A tryptophan with a broad, two-ring side chain sits in a loop of our target, eL22, a protein of the large ribosomal subunit. Facing it is a 63-residue minibinder with two helices. Every structure and binding outcome here comes from computation rather than measurement.

The target: PVPQKKPAAKGGKKKKQVLKFTLDCTHPVEDGIMDAANFEQFLQERIKVNGKAGNLGGGVVTIERSKSKITVTSEVPFSKRYLKYLTKKYLKKNNLRDWLRVVANSKESYELRYFQINQDEEEEEEED

The starting binder: GMSEEEKERELRYIKRRIFQRQLELMRRLRKEVSEEEFQRLKKSFLERLREAVKEAEEVIRSQ

Modelled complex:
């Protein structure tokens, strides 16, 4: 028999890649210094798609929150570093940068962790 | 006195000590009060933290 392992991609014309990134805010939210819903709202308002903020590109980017974890899903190119940038802006706006750092704990996730008392401010190296 | 760089380092250290102490207090209170009351304490936590930080900034910068 002829091999029939032709996985015809049913993705249609252009492969639609869905990017999914998570932000784990468990520690600061459970400790009472951060409001996960407020952070989710900040992301909804600030994420730009095609230079426009506030509408998540008409739905090509979606944001979901499960307890203290926020998941950003994108049907268009969207960088993990952009999420780190926005998260740092949020922490600065809320006067939390002195205590919280954004740590990449996988290729697709960040976690908010506390600085140790004497830890330098220099940003840690981060993988894409 | 301290140089400006030393003042910044000392301020950073003090802010983190203030935070650590307040965080330990909040973690204890979480076990002692209802969830509803804890949510109220969270609101005052940030205000108290901000005030303590402002006082430390004034002290350090006056040196």
């Amino acid at each position: 028999p002829v091999p029939q392992k032709k996985p015809a991609a049913k993705g249609g014309k252009k492969k639609k890649q869905v990017l999914k990134f998570t932000l784990d805010c468990t520690h600061p939210v459970e400790d009472g210094i951060m409001d996960a819903a407020n952070f989710e709202q900040f992301l909804q308002e600030r994420i730009k798609v095609n230079g426009k903020a506030g509408n998540l590109g008409g739905g090509v980017v979606t944001i979901e929150r499960s307890k203290s974890k926020i998941t950003v899903t994108s049907e268009v190119p969207f960088s993990k570093r952009y999420l780190k940038y926005l998260t740092k802006k949020y922490l600065k706006k809320n006067n939390l940068r002195d205590w919280l750092r954004v740590v990449a704990n996988s290729k697709e996730s960040y976690e908010l962790r506390y600085f140790q008392i004497n830890q330098d401010e220099e940003e840690e190296e981060e993988e894409d | 006195g301290m140089s400006e760089e030393e003042k910044e380092r000392e301020l950073r250290y003090i802010k983190r000590r203030i935070f650590q102490r307040q965080l330990e207090l909040m973690r204890r209170l979480r076990k002692e009060v209802s969830e509803e009351e804890f949510q109220r304490l969270k609101k005052s936590f940030l205000e108290r933290l901000r005030e303590a930080v402002k006082e430390a900034e004034e002290v350090i910068r006056s040196q």

That tryptophan is the target's Trp99. Replacements are always in the binder, whose first helix carries the positions discussed up to 30, and whose second carries the rest.

## Variant 1: Both helices

Suppose we change lysine 15 to tryptophan, leucine 23 to asparagine, arginine 30 to glutamate and phenylalanine 45 to glycine. What happens to binding?

Prediction: It falls sharply, with no reliable pose. Originally, Lys15 forms a salt bridge with the target's Asp98, Leu23 meets Asp31 and Tyr114, Arg30 hydrogen-bonds to Glu30's backbone, and Phe45 meets Ile33. Any of these could matter.

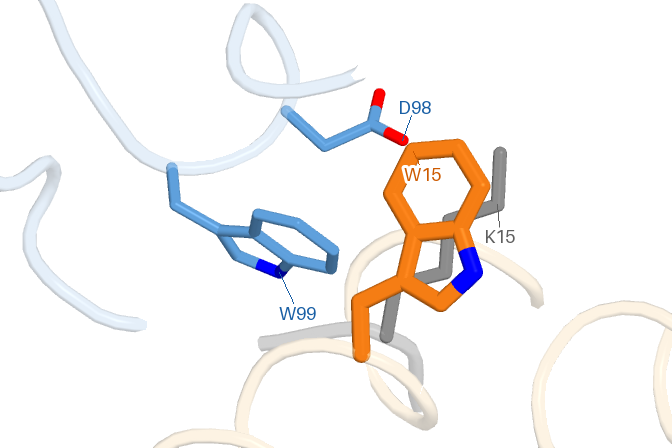
Lysine 15 to tryptophan, overlaid on the earlier pose near Asp98 and Trp99, with old side chain gray, new orange and target blue. Here and below, any dashes link polar atoms that lie close in one sampled model; the description keeps to bonds found in a majority of the models.

## Variant 2: Positions 16 and 45

Does changing arginine 16 to phenylalanine and phenylalanine 45 to lysine make the binder less effective?

Prediction: Yes, and its placement is uncertain. Phenylalanine cannot reproduce Arg16's hydrogen bonds to the target backbone at Asp98 and Gln119, while lysine may suit the greasy Ile33 poorly.

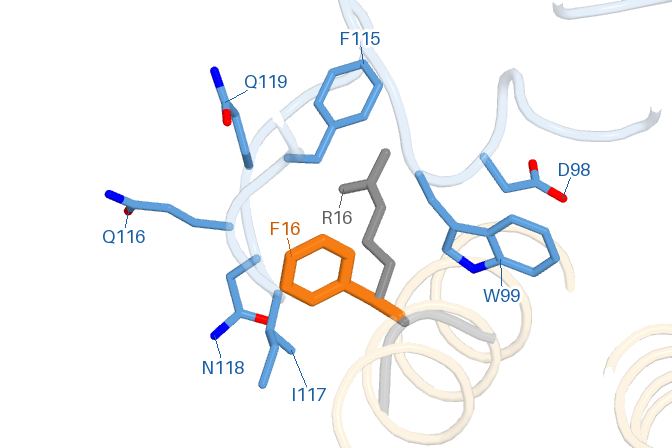
Arginine 16 to phenylalanine, overlaid on the earlier pose near Asp98, Phe115 and Ile117.

## Variant 3: Positions 16 and 19

Does changing arginine 16 to lysine and phenylalanine 19 to glutamate affect binding?

Prediction: Yes, it weakens it greatly, leaving no dependable pose. Phe19 lies against the target's Ile33, Trp99 and Tyr114, where burying a charge is probably costly.

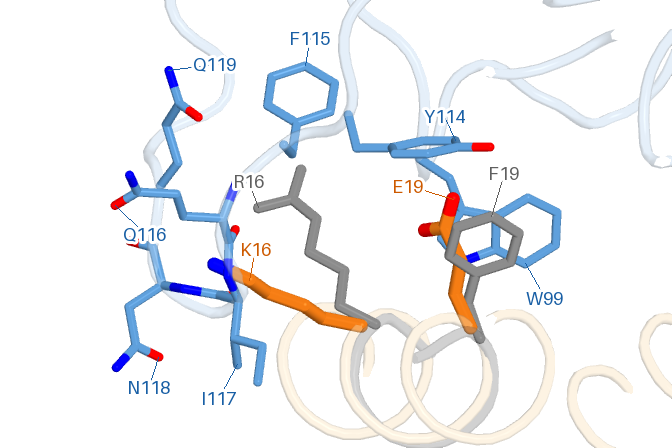
Arginine 16 to lysine and phenylalanine 19 to glutamate, overlaid on the earlier pose near Trp99 and Tyr114.

## Variant 4: Positions 16 and 20

What happens if we change arginine 16 to leucine and glutamine 20 to tyrosine?

Prediction: Binding increases. Leu16 gives up arginine's hydrogen bonds but still rests on the target's Phe115 and Ile117. Where Gln20 only grazed Ile117, Tyr20 packs against it and hydrogen-bonds to Phe115's backbone. Both plausibly suit this nonpolar stretch, and the pair becomes the current lead.

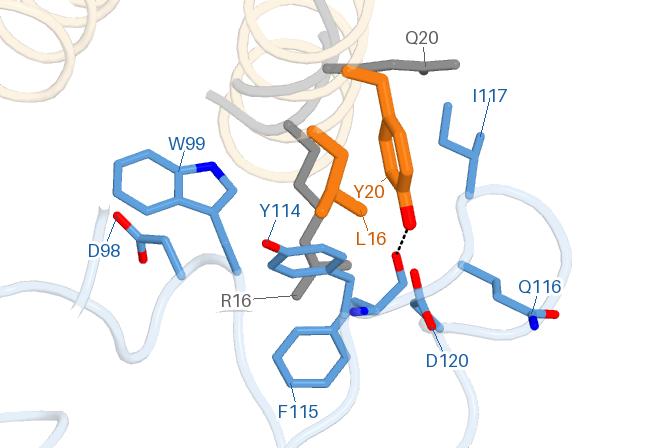
Arginine 16 to leucine and glutamine 20 to tyrosine, beside Phe115 and Ile117.

## Variant 5: Position 19

Does changing phenylalanine 19 to leucine make the binder less effective?

Prediction: No, more effective. Leu19 keeps the target's Trp99 and Tyr114 but loses Ile33. Elsewhere, the binder's Arg50 gains a hydrogen bond to Asn94's backbone, and Arg27 loses its salt bridge with Asp31. These mixed shifts don't clearly explain the gain. Leu19 carries forward.

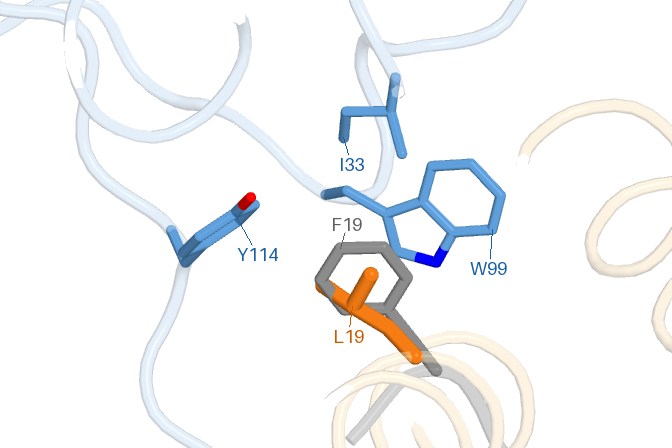
Phenylalanine 19 to leucine, among Ile33, Trp99 and Tyr114.

## Variant 6: Positions 19 and 46

Does changing leucine 19 to tyrosine and leucine 46 to isoleucine affect binding?

Prediction: Yes, it weakens it severely, and no convincing pose emerges. Tyrosine's hydroxyl may fit badly beside the target's Trp99 and Tyr114, or isoleucine may spoil Leu46's fit against Ile33.

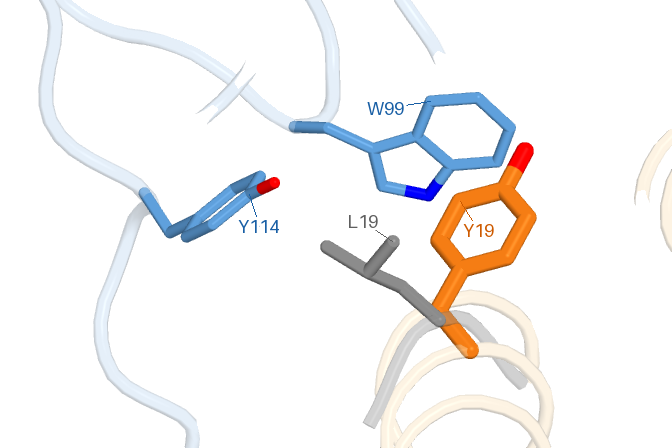
Leucine 19 to tyrosine, overlaid on the earlier pose near Trp99 and Tyr114.

## Variant 7: Position 26

What happens if we change methionine 26 to leucine?

Prediction: Binding decreases. Met26 has no consistent target contact, and Leu26 merely brushes Asp31, so the contacts offer little explanation.

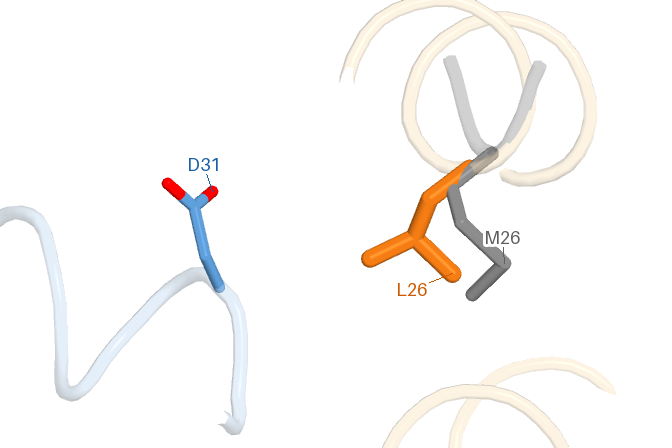
Methionine 26 to leucine, near Asp31.

## Variant 8: Positions 42 and 50

Does changing lysine 42 to arginine and arginine 50 to phenylalanine make the binder less effective?

Prediction: No, more effective. Position 42 moves its hydrogen bond from the target's Glu30 backbone to Gly32's. Phe50 trades the Asn94 bond for packing against Asn95 and Trp99, plausibly good company for an aromatic ring.

Elsewhere in the binder, Arg27 regains Asp31, Arg30 bonds to Glu30's backbone, Phe38 meets Gly32, and Phe45 leaves Ile33. Both replacements join the current lead.

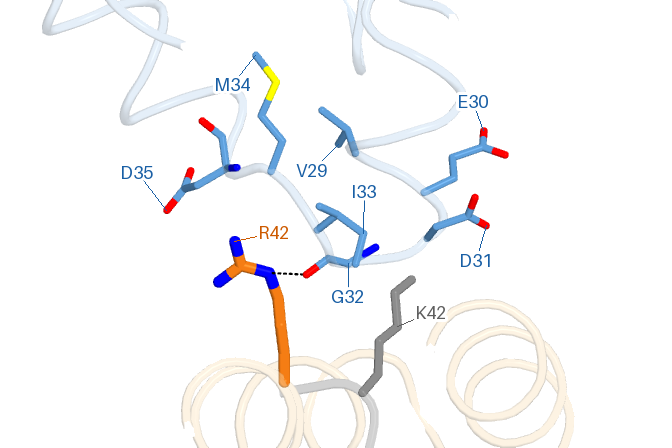
Lysine 42 to arginine, near Glu30 and Gly32.

## Variant 9: Positions 19 and 50

Does changing leucine 19 to phenylalanine and phenylalanine 50 to lysine affect binding?

Prediction: Yes, it weakens it. In the current lead, Leu19 touches the target's Ile33, Trp99 and Tyr114, and Phe19 does likewise. Lys50, however, loses Trp99 and scarcely reaches Asn95, making it the likelier cause.

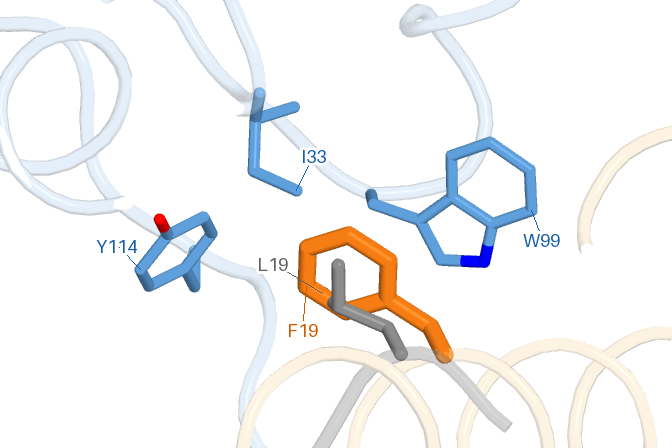
Leucine 19 to phenylalanine, among Ile33, Trp99 and Tyr114.

## Variant 10: Positions 9 and 50

What happens if we change arginine 9 to threonine and phenylalanine 50 to proline?

Prediction: Binding drops steeply. Position 9 goes from no lasting contact to grazing the target's Glu121. Pro50 loses Asn95 and Trp99, and the binder's Phe38 contact and Arg42 hydrogen bond with Gly32 vanish. Proline may be distorting the second helix.

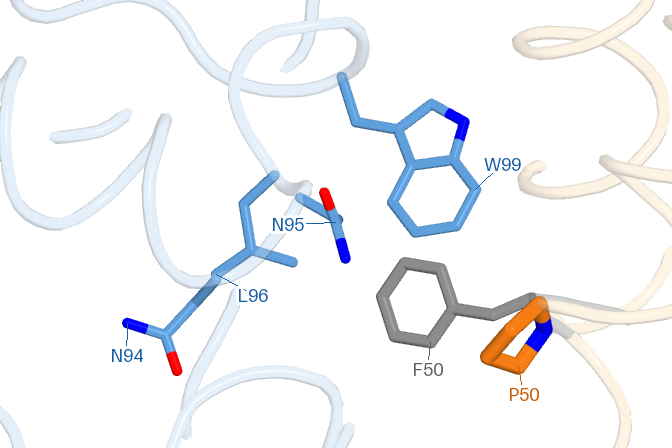
Phenylalanine 50 to proline, near Asn95 and Trp99.

## Variant 11: Positions 46 and 49

Does changing leucine 46 to asparagine and leucine 49 to glutamine make the binder less effective?

Prediction: Yes, much less. The positions still touch the target's Ile33 and Trp99, respectively, and Asn46 adds a hydrogen bond to Gly32's backbone. Polar amides are probably poor substitutes for leucine against these hydrophobic partners.

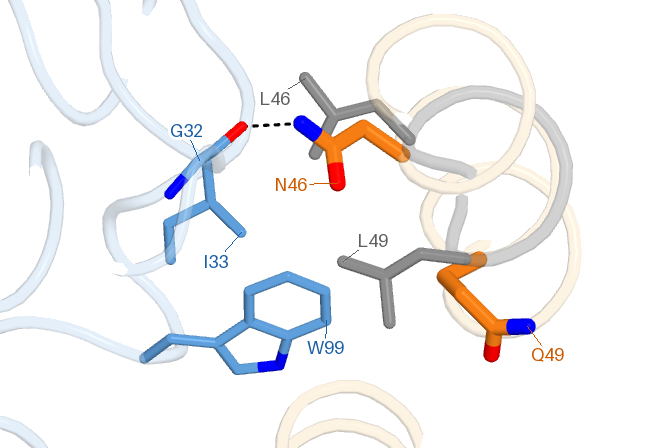
Leucine 46 to asparagine and leucine 49 to glutamine, beside Gly32, Ile33 and Trp99.

## Variant 12: Positions 9 and 50

Does changing arginine 9 to asparagine and phenylalanine 50 to valine affect binding?

Prediction: Yes, it weakens it greatly. Neither residue at 9 holds a target contact. Val50 keeps Asn95 but loses Trp99, suggesting that this position needs reach as well as hydrophobicity.

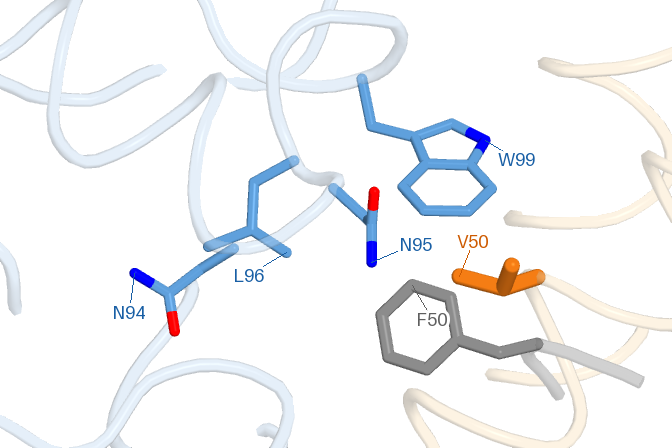
Phenylalanine 50 to valine, near Asn95 and Trp99.

## Variant 13: Positions 19 and 27

What happens if we change leucine 19 to valine and arginine 27 to proline?

Prediction: Binding falls sharply, with no trustworthy pose. Valine may underfill the space beside the target's Trp99, while proline removes the charge that pairs with Asp31 and could kink the helix.

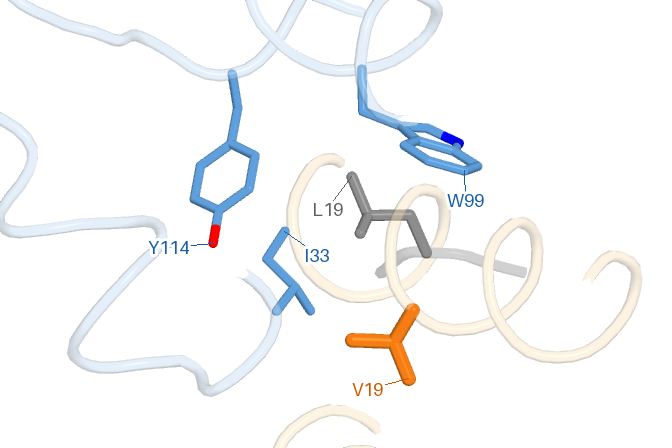
Leucine 19 to valine, overlaid on the earlier pose near Ile33, Trp99 and Tyr114.

## Variant 14: Position 26

Does changing methionine 26 to leucine make the current lead less effective?

Prediction: Yes, less effective here too. Met26 now brushes the target's Asp31 and Gly32, while Leu26 brushes Asp31 and Ile33. Such faint contacts explain little, though methionine's flexibility may help.

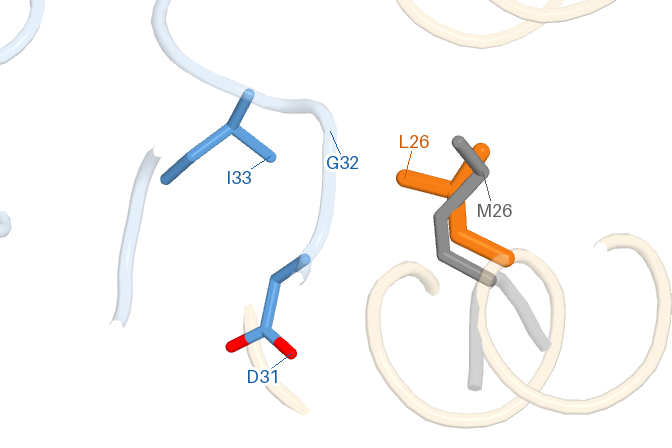
Methionine 26 to leucine, near Asp31, Gly32 and Ile33.

## Variant 15: Positions 12 and 16

Does changing arginine 12 to aspartate and leucine 16 to valine affect binding?

Prediction: Yes, it weakens it greatly. Arg12 lightly touches the target's Asp98 and Phe115, whereas Asp12 probably repels Asp98. Val16 keeps Ile117 but loses Phe115. New packing by the binder's Tyr20 and Met26 apparently cannot compensate.

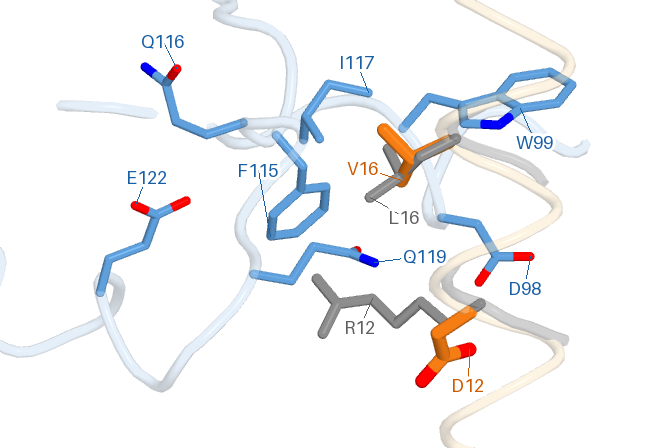
Arginine 12 to aspartate and leucine 16 to valine, near Asp98, Phe115 and Ile117.

## Variant 16: The first helix

What happens if we change arginine 12 to tyrosine, tyrosine 13 to asparagine, tyrosine 20 to leucine and arginine 27 to asparagine?

Prediction: Binding drops steeply, and the pose is unresolved. Positions 12 and 13 make only glancing contacts beforehand, so likelier causes are losing Tyr20's hydrogen bond to the target's Phe115 or Arg27's salt bridge with Asp31.

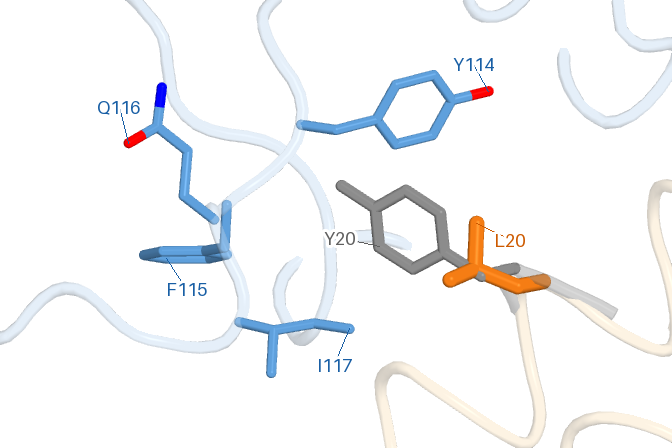
Tyrosine 20 to leucine, overlaid on the earlier pose near Phe115 and Ile117.

## Variant 17: Positions 19 and 42

Does changing leucine 19 to tyrosine and arginine 42 to lysine make the binder less effective?

Prediction: Yes, far less, without a credible pose. Lysine may miss Arg42's bond to the target's Gly32, but earlier leads tolerate it. Suspicion falls more on Tyr19, which again brings a hydroxyl to a hydrophobic patch.

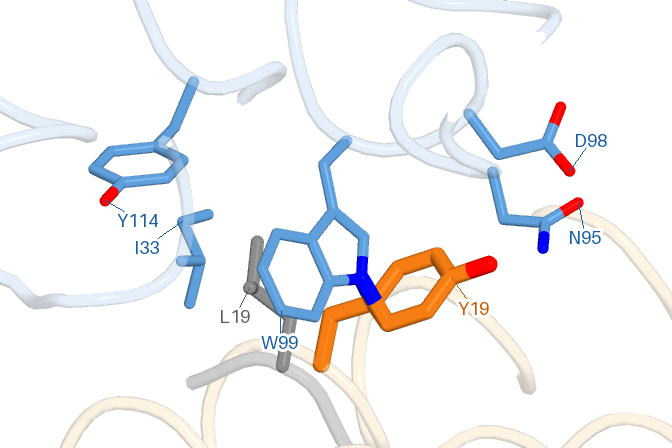
Leucine 19 to tyrosine, overlaid on the earlier pose near Ile33, Trp99 and Tyr114.

## Variant 18: Positions 26 and 39

Does changing methionine 26 to leucine and glutamine 39 to asparagine affect binding?

Prediction: Yes, it weakens it. Neither residue at 39 engages the target. Leu26 again swaps a light touch on Gly32 for one on Ile33, and its predicted cost alone could account for this result.

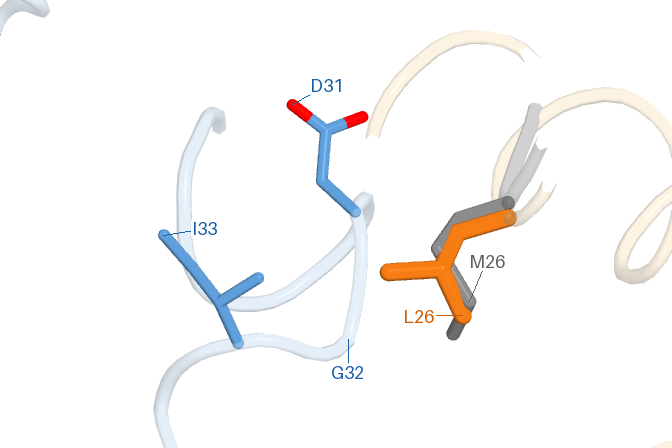
Methionine 26 to leucine, beside Asp31, Gly32 and Ile33.

## Variant 19: Both helices

What happens if we change glutamate 10 to leucine, leucine 19 to phenylalanine, arginine 30 to lysine and valine 53 to alanine?

Prediction: Binding increases. Position 10 stays clear of the target, Phe19 keeps Ile33, Trp99 and Tyr114, Lys30 keeps the Glu30 backbone bond, and Ala53 still touches Trp99. The binder's Lys15 now packs against Trp99, and Met26 against Gly32 and Ile33.

Leucine is favored at 19 in variant 5, so the better choice may depend on its surroundings; perhaps the smaller Ala53 makes room. No single replacement can take credit, and all four carry forward.

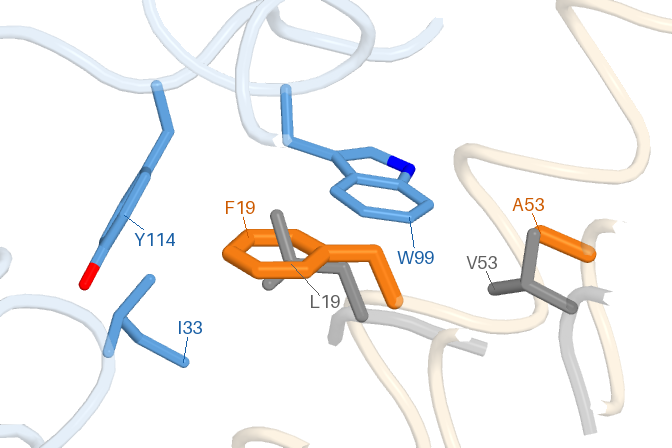
Leucine 19 to phenylalanine and valine 53 to alanine, near Ile33, Trp99 and Tyr114.

## What the target wants

Variant 19 is the best design overall, predicted to bind far better than the start, with a confidently modelled interface.

Its sequence: GMSEEEKERLLRYIKLRIFYRQLELMRRLKKEVSEEEFQRLRKSFLERLFEAAKEAEEVIRSQ

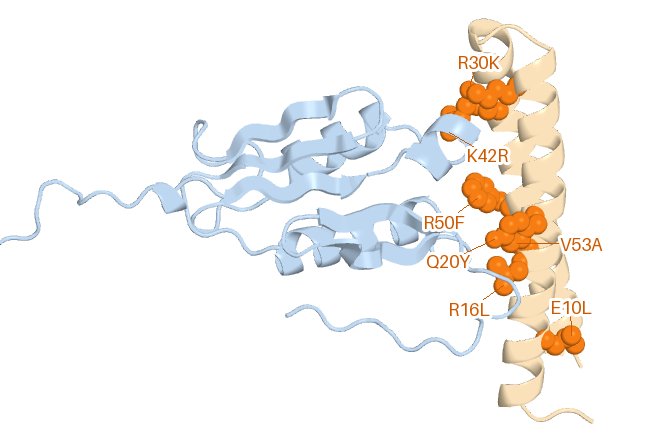
The final complex, with target pale blue, binder pale orange and side chains that differ from the start as orange spheres.

The predictions favor a hydrophobic cradle for the target's Trp99: phenylalanine or leucine at binder position 19, Leu49, Phe50 and a small nonpolar residue at 53. The binder's Leu23, Met26 and Leu46 cover Ile33, while Leu16 and Tyr20 meet Phe115 and Ile117.

Around this core, they favor positive side chains: the binder's Lys15 and Arg27 pair with the target's Asp98 and Asp31, and Lys30 and Arg42 bond to its backbone at Glu30 and Gly32.

They disfavor leucine at 26. With less certainty, since these replacements come in combinations, they also discourage polar groups at 19, 46 and 49, valine at 16, 19 or 50, lysine at 50, a negative charge near Asp98, and proline within either helix.